# Reading a thioesterase surface, one antibody mutant at a time

The binder here is an antibody Fv, and the surface it covers on its target is a mixed one: a greasy patch where a helix meets the edge of a sheet, ringed by charged side chains and a histidine. The target is a bacterial thioesterase domain-containing protein, from a family of enzymes that cut thioester bonds. The poses and the verdicts below all come from a structure prediction model's view of the interface; nothing was measured in a lab, and whether any of these designs really binds is unknown.

Target sequence: MNANEMGKGTLLEVLGIEITEIGHGRVVATMPVDHRTHQPFGLLHGGASVALAETVASLGAYALVDQDTESVAGLEINANHVRPVRSGTVTATGTVLHRGRTTMVWDIRIVDDQQRLVCVSRCTIAIIKKS

Starting antibody, heavy chain (HC) and light chain (LC): VH: QVQLQQSGPGLVKPSGTLSLTCAVSGAPNSVAGNISWVRQSPGRGLEWIGGIILGFWTNYSPSLKSRVTMSVDQPKNQFSLHLTSVTAADTAVYYCARYSSRGEYWGQGTLVTVSS VL: DIQLTQSPSSLSVSVGDRVTITCRASQAIENSLAWYQQKPGKAPKLLLYAASILLSGVPSRFSGSGSGTDFTLTISSLQPEDFATYYCQHSYNGYFFGGGTKVEIK

Here is the predicted structure of the unmutated complex.
Amino acid sequence: MNANEMGKGTLLEVLGIEITEIGHGRVVATMPVDHRTHQPFGLLHGGASVALAETVASLGAYALVDQDTESVAGLEINANHVRPVRSGTVTATGTVLHRGRTTMVWDIRIVDDQQRLVCVSRCTIAIIKKS
Amino acid sequence: QVQLQQSGPGLVKPSGTLSLTCAVSGAPNSVAGNISWVRQSPGRGLEWIGGIILGFWTNYSPSLKSRVTMSVDQPKNQFSLHLTSVTAADTAVYYCARYSSRGEYWGQGTLVTVSS
Amino acid sequence: DIQLTQSPSSLSVSVGDRVTITCRASQAIENSLAWYQQKPGKAPKLLLYAASILLSGVPSRFSGSGSGTDFTLTISSLQPEDFATYYCQHSYNGYFFGGGTKVEIK
């Protein structure tokens, strides 16, 4: 199965999100800045950045749980958008800050092609026991 | 409990293809999780070959990417490694692994020797 | 590629000793560092990730610390079963391991 097969017909495909790295508590993904992710004035939509951040946190958390007995769901996400971007590609890096019994907290940094900070996000992920 | 059992030939001729299979028992759909192959040799130490999170992500070590494929047979609860065009430098102990929050489950290891 | 350098390469210690193993990355890797234990003839075992998050079932005498480029694994009171080789590992563009530190019981 191709790495992006699960993304077809989903928001990941719509926004052009691609996962490039997965480690123990670290995930990296890219997203284009173009018509798919633009807000009405031609800048990267803040909501698209949040969707990228949530994707990174959710997949990173999924990779850290026992997939046979547990699942993950986003509980809360917040973001500060600190740099406008008009074109190119943004890169999100998520790292786990805290792993509790029922939650994880992820830190996500999104940068532009020159490695300048575009968005800082934090996402809380719920760990759910499967029935 | 989850157990990983490796199978495959321990001797491969140069320029041939190394093929190993890892069978997972003790859990339904256990190949749907975070699975990987790792090898170890005196000259190269521990070396990650590649990993799969089924349906979401597949990636290979940059140094092996052109010669390696990994696959999943979900009905059989198995995953496999294929490494083409092998040389003596590929001689190593090969491990399959599956990550869990309680630790990683590892196969027993298979010594694969590349020799005429 | 980001290189991981472990020190020392080996050490001889007694039961009850405090053991400290270091791992240095050639570039900053934030907290994205894991530690593995490997006993002779066995597969490696993940002890902790994200520099300091212990896996379930790992004894509390193990701890990890560090961020950026300098990381440590500490065993607060070495036990006989802790004789092993320890590897650090980062996950920037794959999984990459340090050269290992062999801990021998004196």
């Amino acid at each position: 199965m191709n790495a992006n097969e699960m993304g077809k017909g989903t928001l990941l495909e719509v926004l052009g999100i691609e996962i490039t790295e997965i480690g123990h508590g670290r995930v990296v993904a890219t997203m284009p800045v173009d018509h798919r992710t633009h807000q009405p004035f031609g800048l990267l939509h803040g909501g698209a950045s949040v969707a990228l951040a949530e994707t990174v946190a959710s997949l990173g958390a999924y990779a850290l749980v026992d997939q046979d007995t547990e699942s993950v769901a986003g509980l809360e996400i917040n973001a500060n958008h600190v740099r406008p971007v008009r074109s190119g590609t943004v890169t999100a890096t998520g790292t786990v800050l805290h792993r509790g019994r029922t939650t994880m907290v992820w830190d996500i940094r999104i940068v532009d092609d020159q490695q300048r900070l575009v968005c800082v996000s934090r996402c809380t992920i719920a760990i759910i026991k499967k029935s | 409990q989850v157990q990983l059992q490796q199978s495959g030939p321990g001797l491969v001729k140069p320029s041939g293809t190394l093929s190993l299979t890892c069978a997972v028992s003790g859990a339904p759909n256990s190949v749907a999780g975070n699975i990987s192959w790792v090898r170890q040799s005196p000259g190269r130490g521990l070396e990650w070959i590649g990993g799969i999170i089924l349906g979401f992500w597949t990636n290979y070590s940059p140094s092996l990417k052109s010669r390696v494929t990994m696959s999943v047979d979900q009905p059989k609860n198995q995953f496999s490694l294929h490494l083409t065009s092998v040389t003596a430098a590929d001689t190593a102990v090969y491990y399959c692994a599956r990550y869990s929050s309680r630790g990683e489950y590892w196969g027993q290891g298979t010594l694969v020797t590349v020799s005429s | 590629d980001i290189q991981l350098t472990q020190s020392p390469s080996s050490l001889s210690v007694s039961v009850g000793d405090r053991v400290t193993i270091t791992c240095r990355a050639s570039q900053a890797i934030e907290n994205s560092l894991a530690w593995y234990q490997q006993k002779p003839g066995k597969a490696p075992k993940l002890l902790l990730y994200a520099a300091s998050i212990l896996l379930s079932g790992v004894p509390s005498r193990f701890s990890g610390s560090g961020s950026g480029t300098d990381f440590t694994l500490t065993i607060s009171s070495l036990q006989p079963e802790d004789f092993a080789t320890y590897y650090c590992q980062h996950s920037y563009n794959g999984y990459f391991f340090g050269g290992g530190t062999k801990v021998e019981i004196k």

Residues are numbered sequentially along each chain. In the starting model, HC loops cover the target's helical side. HC I53, F56 and W57 in CDR-H2 sit among the target's I19, I22, L59, Y62 and A63, while HC R98 pairs with the target's D68. The LC covers the strands, with Y49 against the target's H24, L64 and V96, and CDR-L3 near the target's G23 and R26. Each mutant below is compared with the baseline, the best design so far.

## 1. HC W57S

Could you say whether the binder attaches to the target better after HC W57S?

Result: No, it is predicted to attach less well, so the starting design remains the baseline.

HC W57 lies in CDR-H2, its broad ring system resting against the target's I19 and I22. S57 only grazes I19. HC F56 reaches I19 in partial compensation, but HC I53 lets go of the target's Y62 and A63. A likely reason is that serine is too small and polar to fill a greasy site.

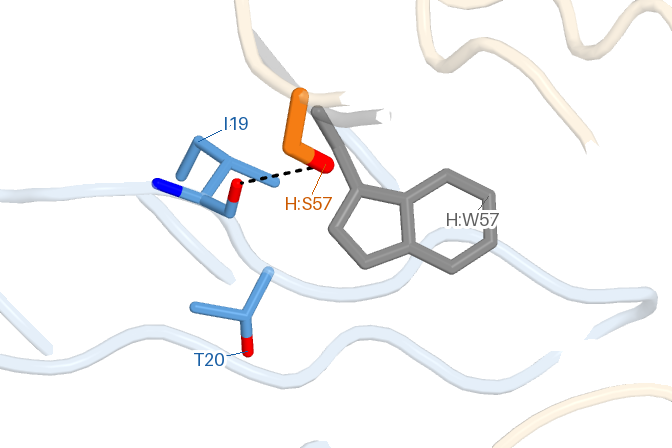
HC W57S with the target's I19 and T20, the old binder laid onto the new pose; old side chain gray, new one orange, target residues blue. Here and below, any dashes link polar atoms that lie close in one sampled model; the text goes by what most predictions agree on, which may be fewer bonds.

## 2. HC N34M with HC W57F

If the binder carried HC N34M and HC W57F, would its binding to the target get stronger?

Result: No, predicted binding stays about the same, and the baseline is unchanged.

F57 keeps an aromatic ring against the target's I19 and I22 and also meets T20 and E21. In CDR-H1, N34 has only light contact with the target's A63 and Q67; M34 is no better anchored, brushing I22 and Q67. Phenylalanine is smaller than tryptophan but still hydrophobic, which probably helps it hold the site.

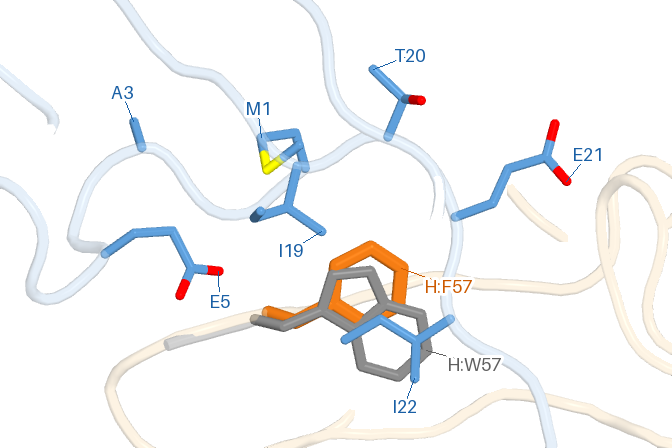
HC W57F with the surrounding target residues, including I19, T20, E21 and I22.

## 3. HC L54I with HC T58I

What would you expect if HC L54I and HC T58I were applied together?

Result: Expect weaker binding, according to the prediction; the starting design is still the baseline.

Both replacements are in CDR-H2. L54 has no steady contact in the baseline, whereas I54 settles against the target's Y62 and A63. Its neighbor HC I53 gives up those same two residues, so this looks like an exchange more than a gain. T58 lightly touches the target's M1 and A3, and I58 touches nothing steadily. Across the interface, LC Y36 loses its hydrogen bond to H24, though LC E30 gains a salt bridge with R26. The pair can't be separated, so neither replacement takes the blame alone.

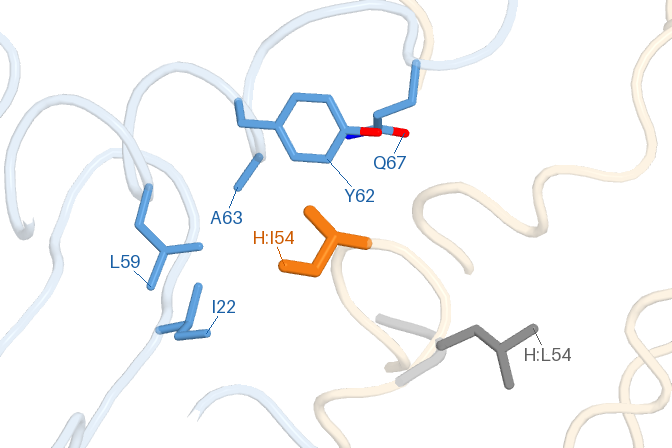
HC L54I with the target's I22, L59, Y62, A63 and Q67, the old binder laid onto the new pose.

## 4. HC I53D with LC S32T

Would HC I53D and LC S32T strengthen how the binder grips the target?

Result: No, the grip is predicted to weaken greatly, and the baseline stays put.

HC I53 sits in CDR-H2 against the target's I22, Y62 and A63. D53 merely brushes I22, and HC L54 moves onto Y62 and A63 instead. The nearby backbone bond from HC G55 to M6 disappears. In CDR-L1, T32 does gain contact with the target's R26. A negative charge suits a hydrophobic pocket poorly, which may account for much of the drop, though the two replacements were made together.

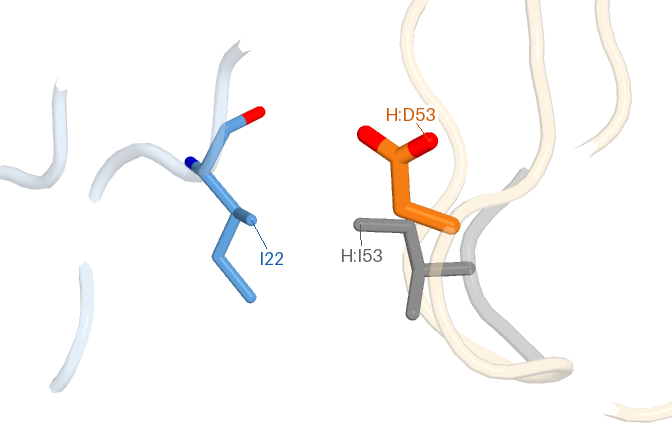
HC I53D with the target's I22, the old binder laid onto the new pose.

## 5. HC F56Y with LC Y95R

Could you say whether HC F56Y and LC Y95R make the binder attach better?

Result: No, the prediction is about as before, so the baseline does not move.

HC F56, in CDR-H2, lies against the target's M6, L59 and Y62. Y56 keeps L59 and Y62 but leaves M6, plausibly because it retains the aromatic ring. In CDR-L3, Y95 rests on the target's G23 and H24, while R95 has just passing contact there. Elsewhere, HC R102 forms a salt bridge with D66.

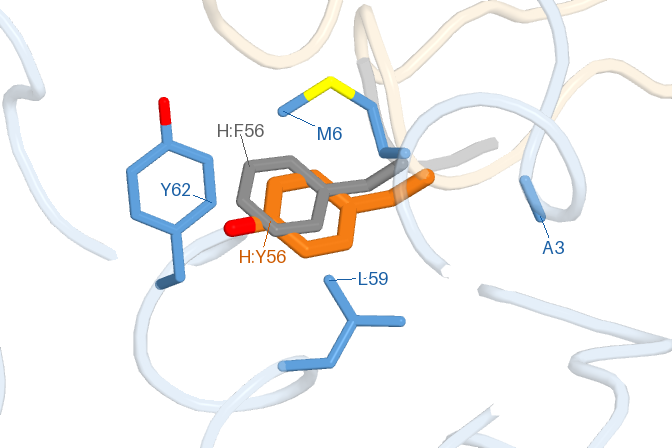
HC F56Y with the target's A3, M6, L59 and Y62.

## 6. HC A27P with HC N34K

If the binder carried HC A27P and HC N34K, would its binding to the target get stronger?

Result: Yes, it is predicted to get stronger, and this mutant becomes the new baseline.

Both positions are in CDR-H1. A27 touches the target's D68; P27 does not, but the neighboring HC P28 takes over that contact. N34 makes only light contact, whereas K34 hydrogen-bonds to the target's H24. Lysine's longer, polar side chain may be what lets it reach the histidine. The backbone of HC G55 also bonds to E5. How much each replacement contributes is unresolved.

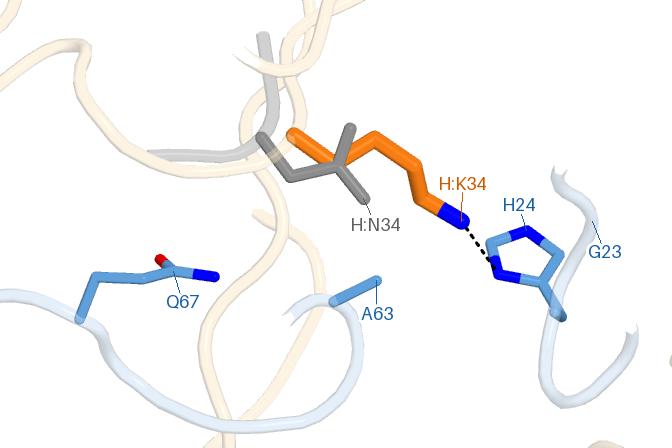
HC N34K with the target's G23, H24, A63 and Q67.

## 7. HC Y99F with LC Y95G

What would you expect if HC Y99F and LC Y95G were added to that baseline?

Result: Expect stronger binding, by the prediction; both replacements are carried forward.

HC Y99, in CDR-H3, rests against the target's H24 and L64, and F99 does the same, so those contacts don't appear to need the hydroxyl. LC Y95 is a different case: its side chain bonds to the backbone of I22 and touches G23, and G95 gives up both. In return, HC E104 hydrogen-bonds to H24, and LC S91 bonds to the H24 backbone and meets R26. The gains and losses don't show which replacement matters more.

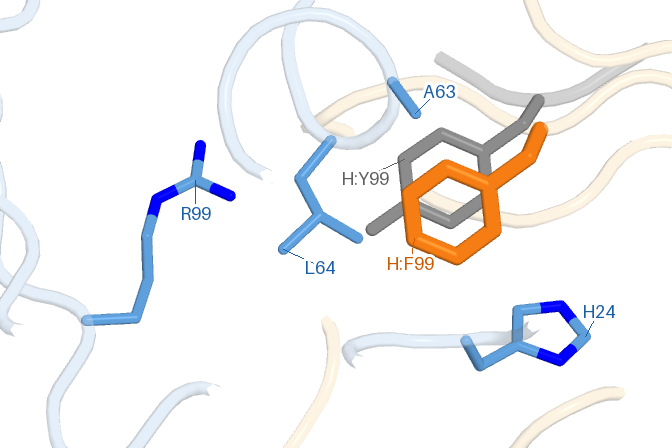
HC Y99F with the target's H24, A63, L64 and R99.

## 8. HC G55Y with LC Y49N

Would HC G55Y and LC Y49N strengthen the binder's grip?

Result: No, the grip is predicted to weaken greatly, and the mutant from trial 7 remains the baseline.

HC G55, in CDR-H2, bonds through its backbone to the target's E5 and M6. Y55 replaces that with glancing contact at M1 and M6. On the LC, framework residue Y49 spans the target's H24, L64 and V96, while N49 just grazes H24. The whole pose shifts. Asparagine is smaller and more polar than tyrosine, a likely handicap at that greasy spot, but the fall can't be divided between the two replacements.

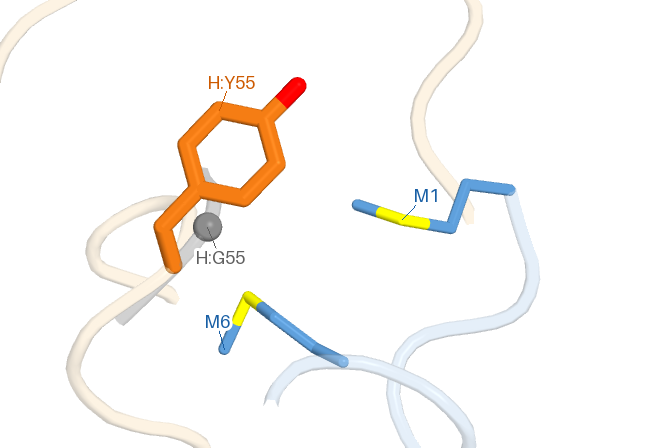
HC G55Y with the target's M1 and M6, the old binder laid onto the new pose.

## 9. LC Y92G

Could you say whether the binder attaches better after LC Y92G?

Result: Yes, it is predicted to attach better, and it becomes the new baseline.

This replacement stands alone, so the change can be credited to it. LC Y92 sits in CDR-L3 against the target's R26; G92 has only faint contact there. CDR-L1 now engages the same arginine: E30 forms a salt bridge with it and S32 a hydrogen bond, while N31 meets T95. Trading tyrosine's bulk for an opposite charge on R26 may explain the gain. There are costs, including the bond from LC S91 to the H24 backbone.

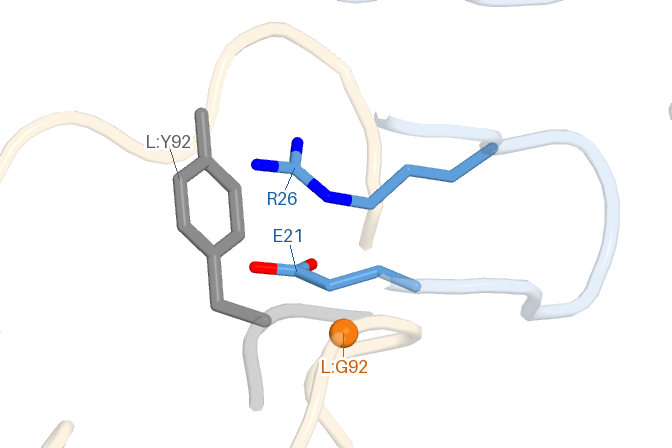
LC Y92G with the target's E21 and R26.

## 10. HC G55N with HC R102H

If the binder carried HC G55N and HC R102H, would its binding get stronger?

Result: No, it is predicted to stay about the same, so the trial 9 mutant is still the baseline.

G55 has light contact with the target's M1 and M6 in this baseline, and N55 has none that lasts. In CDR-H3, R102 forms a salt bridge with D66; H102 only brushes it. HC F56 leaves L59 and Y62, but HC L54 moves onto Y62 and A63, and HC I53 reaches G23. These offsetting shifts may be why little changes overall.

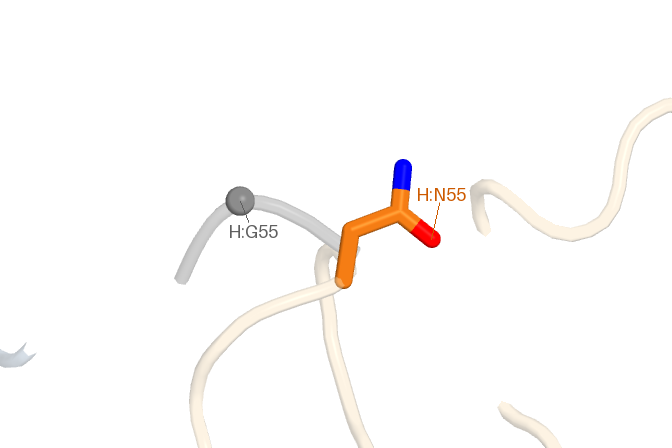
HC G55N, the old binder laid onto the new pose, with no target residue close enough to be drawn.

## 11. HC F99W with HC E104R

What would you expect from HC F99W and HC E104R together?

Result: Expect roughly unchanged binding, as predicted; the baseline holds.

Both are in CDR-H3. W99 stays against the target's H24 but loses L64. E104 hydrogen-bonds to H24, and R104 finds no steady partner. HC K34 forms a bond to that histidine instead, which may soften the loss. HC S101 also drops its contacts with V65 and E70, while HC F56 picks up A3.

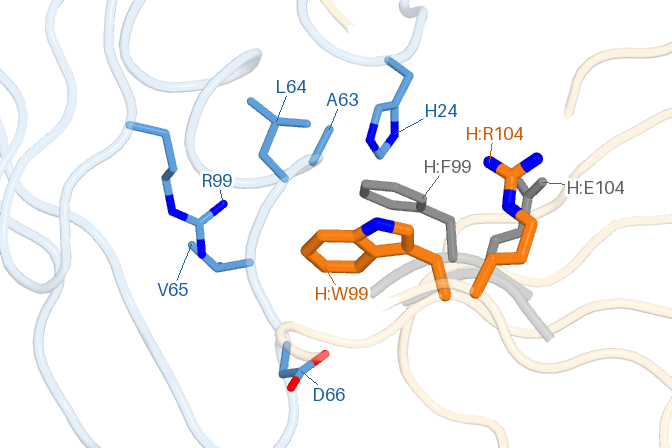
HC F99W and HC E104R with the target's H24, A63, L64, V65, D66 and R99.

## 12. HC G55Y with LC S32E

Would HC G55Y and LC S32E strengthen how the binder grips the target?

Result: No, the grip is predicted to weaken greatly, and the baseline is kept.

On its own side, E32 looks productive: it forms a salt bridge with the target's R26, bonds to the H24 backbone and touches G23. Y55 has slight contact with N2 and M6. Meanwhile HC E104 loses H24, LC H90 loses R26 and LC S91 loses G23. The contacts don't fully explain so large a drop, nor do they say which replacement drives it.

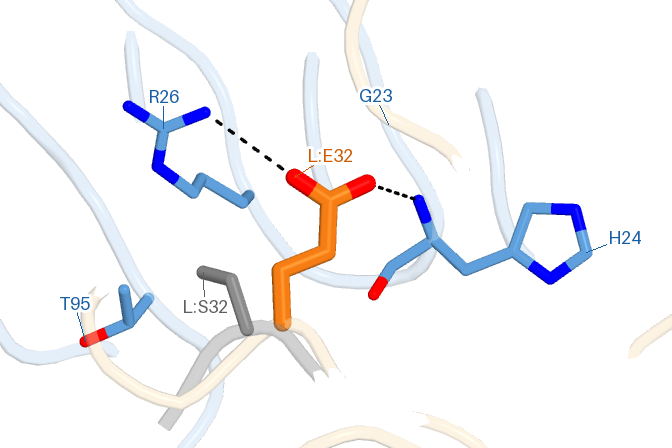
LC S32E with the target's G23, H24, R26 and T95.

## 13. HC G55F with LC Y49N

Could you say whether HC G55F and LC Y49N make the binder attach better?

Result: No, it is predicted to attach far less well, and the baseline remains in place.

In the baseline, LC Y49 rests against the target's H24 and L64 and hydrogen-bonds to R99, while HC G55 lightly meets M1 and M6. For the mutant, the model can't place the binder reliably, so there are no trustworthy new contacts to read. Losing tyrosine's ring and its bond to R99 may contribute, but F55 arrives at the same time.

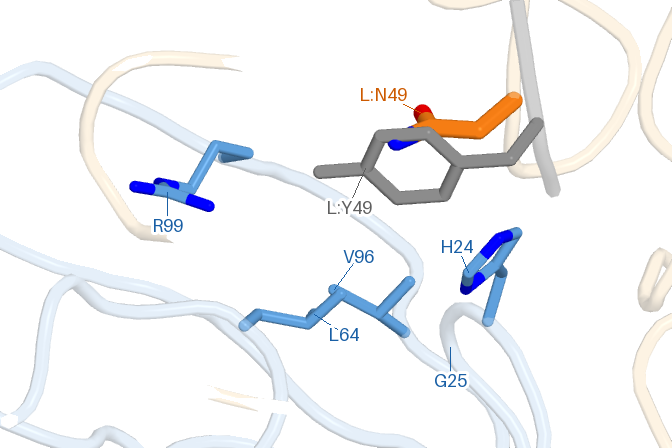
LC Y49N with the target's H24, G25, L64, V96 and R99, the variant laid onto the earlier design's pose.

## 14. HC W57I with LC H90S

If the binder carried HC W57I and LC H90S, would its binding get stronger?

Result: No, the prediction is about the same, and the baseline is unchanged.

HC W57 touches the target's E21 and I22 here. I57 meets both, along with I19 and T20, which suggests a compact hydrophobic side chain can serve without a ring. In CDR-L3, H90 rests on R26 and S90 does not. HC K34 regains its bond to H24, while HC F56 leaves Y62.

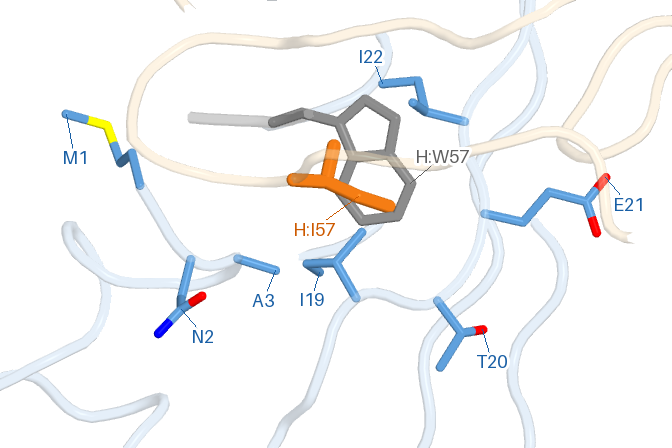
HC W57I with the surrounding target residues, including I19, T20, E21 and I22.

## 15. HC F56I with LC I53L

What would you expect if HC F56I and LC I53L were applied?

Result: Expect roughly unchanged binding, by the prediction; the baseline stands.

I56 keeps the backbone bond to the target's A3 and the contact with Y62, but loses L59. In CDR-L2, L53 stays on V96 and trades R99 for L97 and H98. Both replacements preserve hydrophobic character, a plausible reason for the small effect. HC E104 does lose its bond to H24.

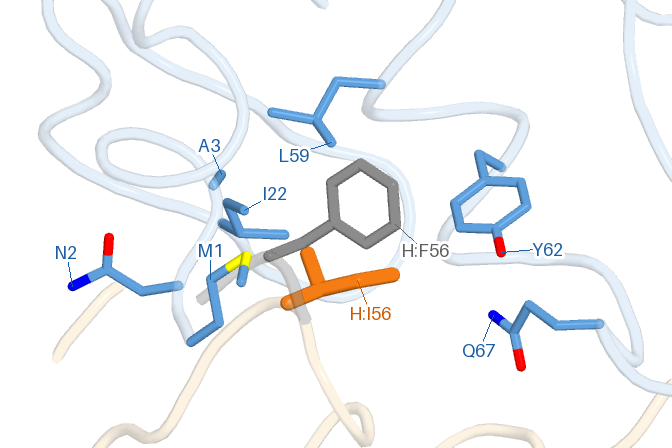
HC F56I with the surrounding target residues, including A3, I22, L59 and Y62.

## 16. HC S100R with HC R102D

Would HC S100R and HC R102D strengthen the binder's grip?

Result: No, predicted binding stays roughly where it was, and the baseline is not replaced.

These CDR-H3 replacements move a positive charge. R102 pairs with the target's D66 in the baseline; D102 has no steady contact, but R100 forms a salt bridge with that same aspartate. Keeping one arginine on D66 may explain the near-even result. HC E104 again loses H24, and HC F56 gains A3 and I22.

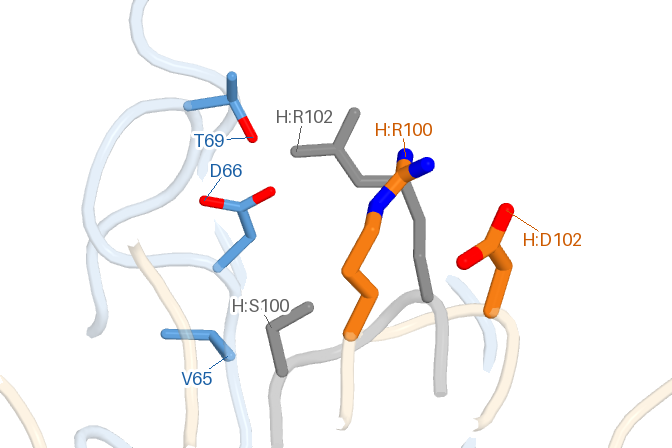
HC S100R and HC R102D with the target's V65, D66 and T69.

## The final design

The best design overall is the mutant from trial 9, carrying HC A27P, N34K and Y99F with LC Y92G and Y95G. It is predicted to bind far better than the start, with a confidently modelled interface.

Final antibody, heavy and light chains: VH: QVQLQQSGPGLVKPSGTLSLTCAVSGPPNSVAGKISWVRQSPGRGLEWIGGIILGFWTNYSPSLKSRVTMSVDQPKNQFSLHLTSVTAADTAVYYCARFSSRGEYWGQGTLVTVSS VL: DIQLTQSPSSLSVSVGDRVTITCRASQAIENSLAWYQQKPGKAPKLLLYAASILLSGVPSRFSGSGSGTDFTLTISSLQPEDFATYYCQHSGNGGFFGGGTKVEIK

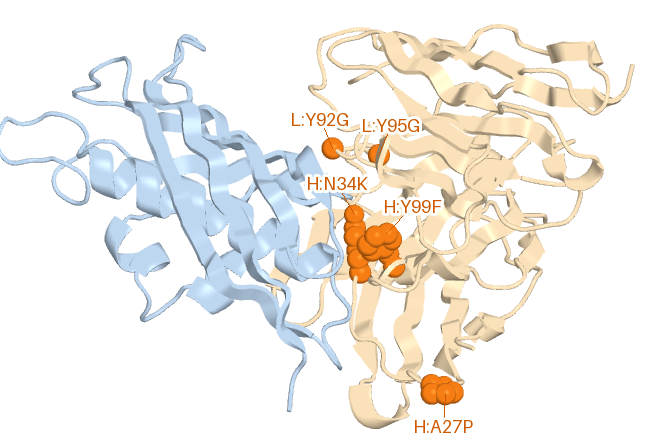
The whole final complex, target pale blue and binder pale orange, with the side chains that differ from the start as orange spheres.

## What this target wants from a binder

The predictions favor a hydrophobic CDR-H2. HC 57 tolerates tryptophan, phenylalanine or isoleucine against the target's I19 to I22 strand, but not serine. HC 56 accepts phenylalanine, tyrosine or isoleucine near L59 and Y62. HC I53 is best left greasy; aspartate there coincides with a large predicted loss.

HC 55 is safest as glycine. Tyrosine or phenylalanine appears only in mutants that fare far worse, though always with a second replacement. Asparagine is roughly neutral in its pair. LC Y49 also deserves keeping, since both mutants with N49 do badly, each alongside a bulky residue at HC 55.

Around the rim, charge and polarity matter more. The target's D66 suits an arginine from CDR-H3, at HC 102 or HC 100, although losing that salt bridge in the HC R102H pair costs little. The target's R26 suits LC E30 and S32, and a small residue at LC 92 is the clearest single gain. Adding acid at LC 32 is not supported, but was never tested alone. The target's H24 can be met by HC K34 or E104, with a flat aromatic at HC 99 beside it.

Above all, the predictions advise against putting polar or charged side chains into the greasy center, and against judging a mutant by one attractive new contact.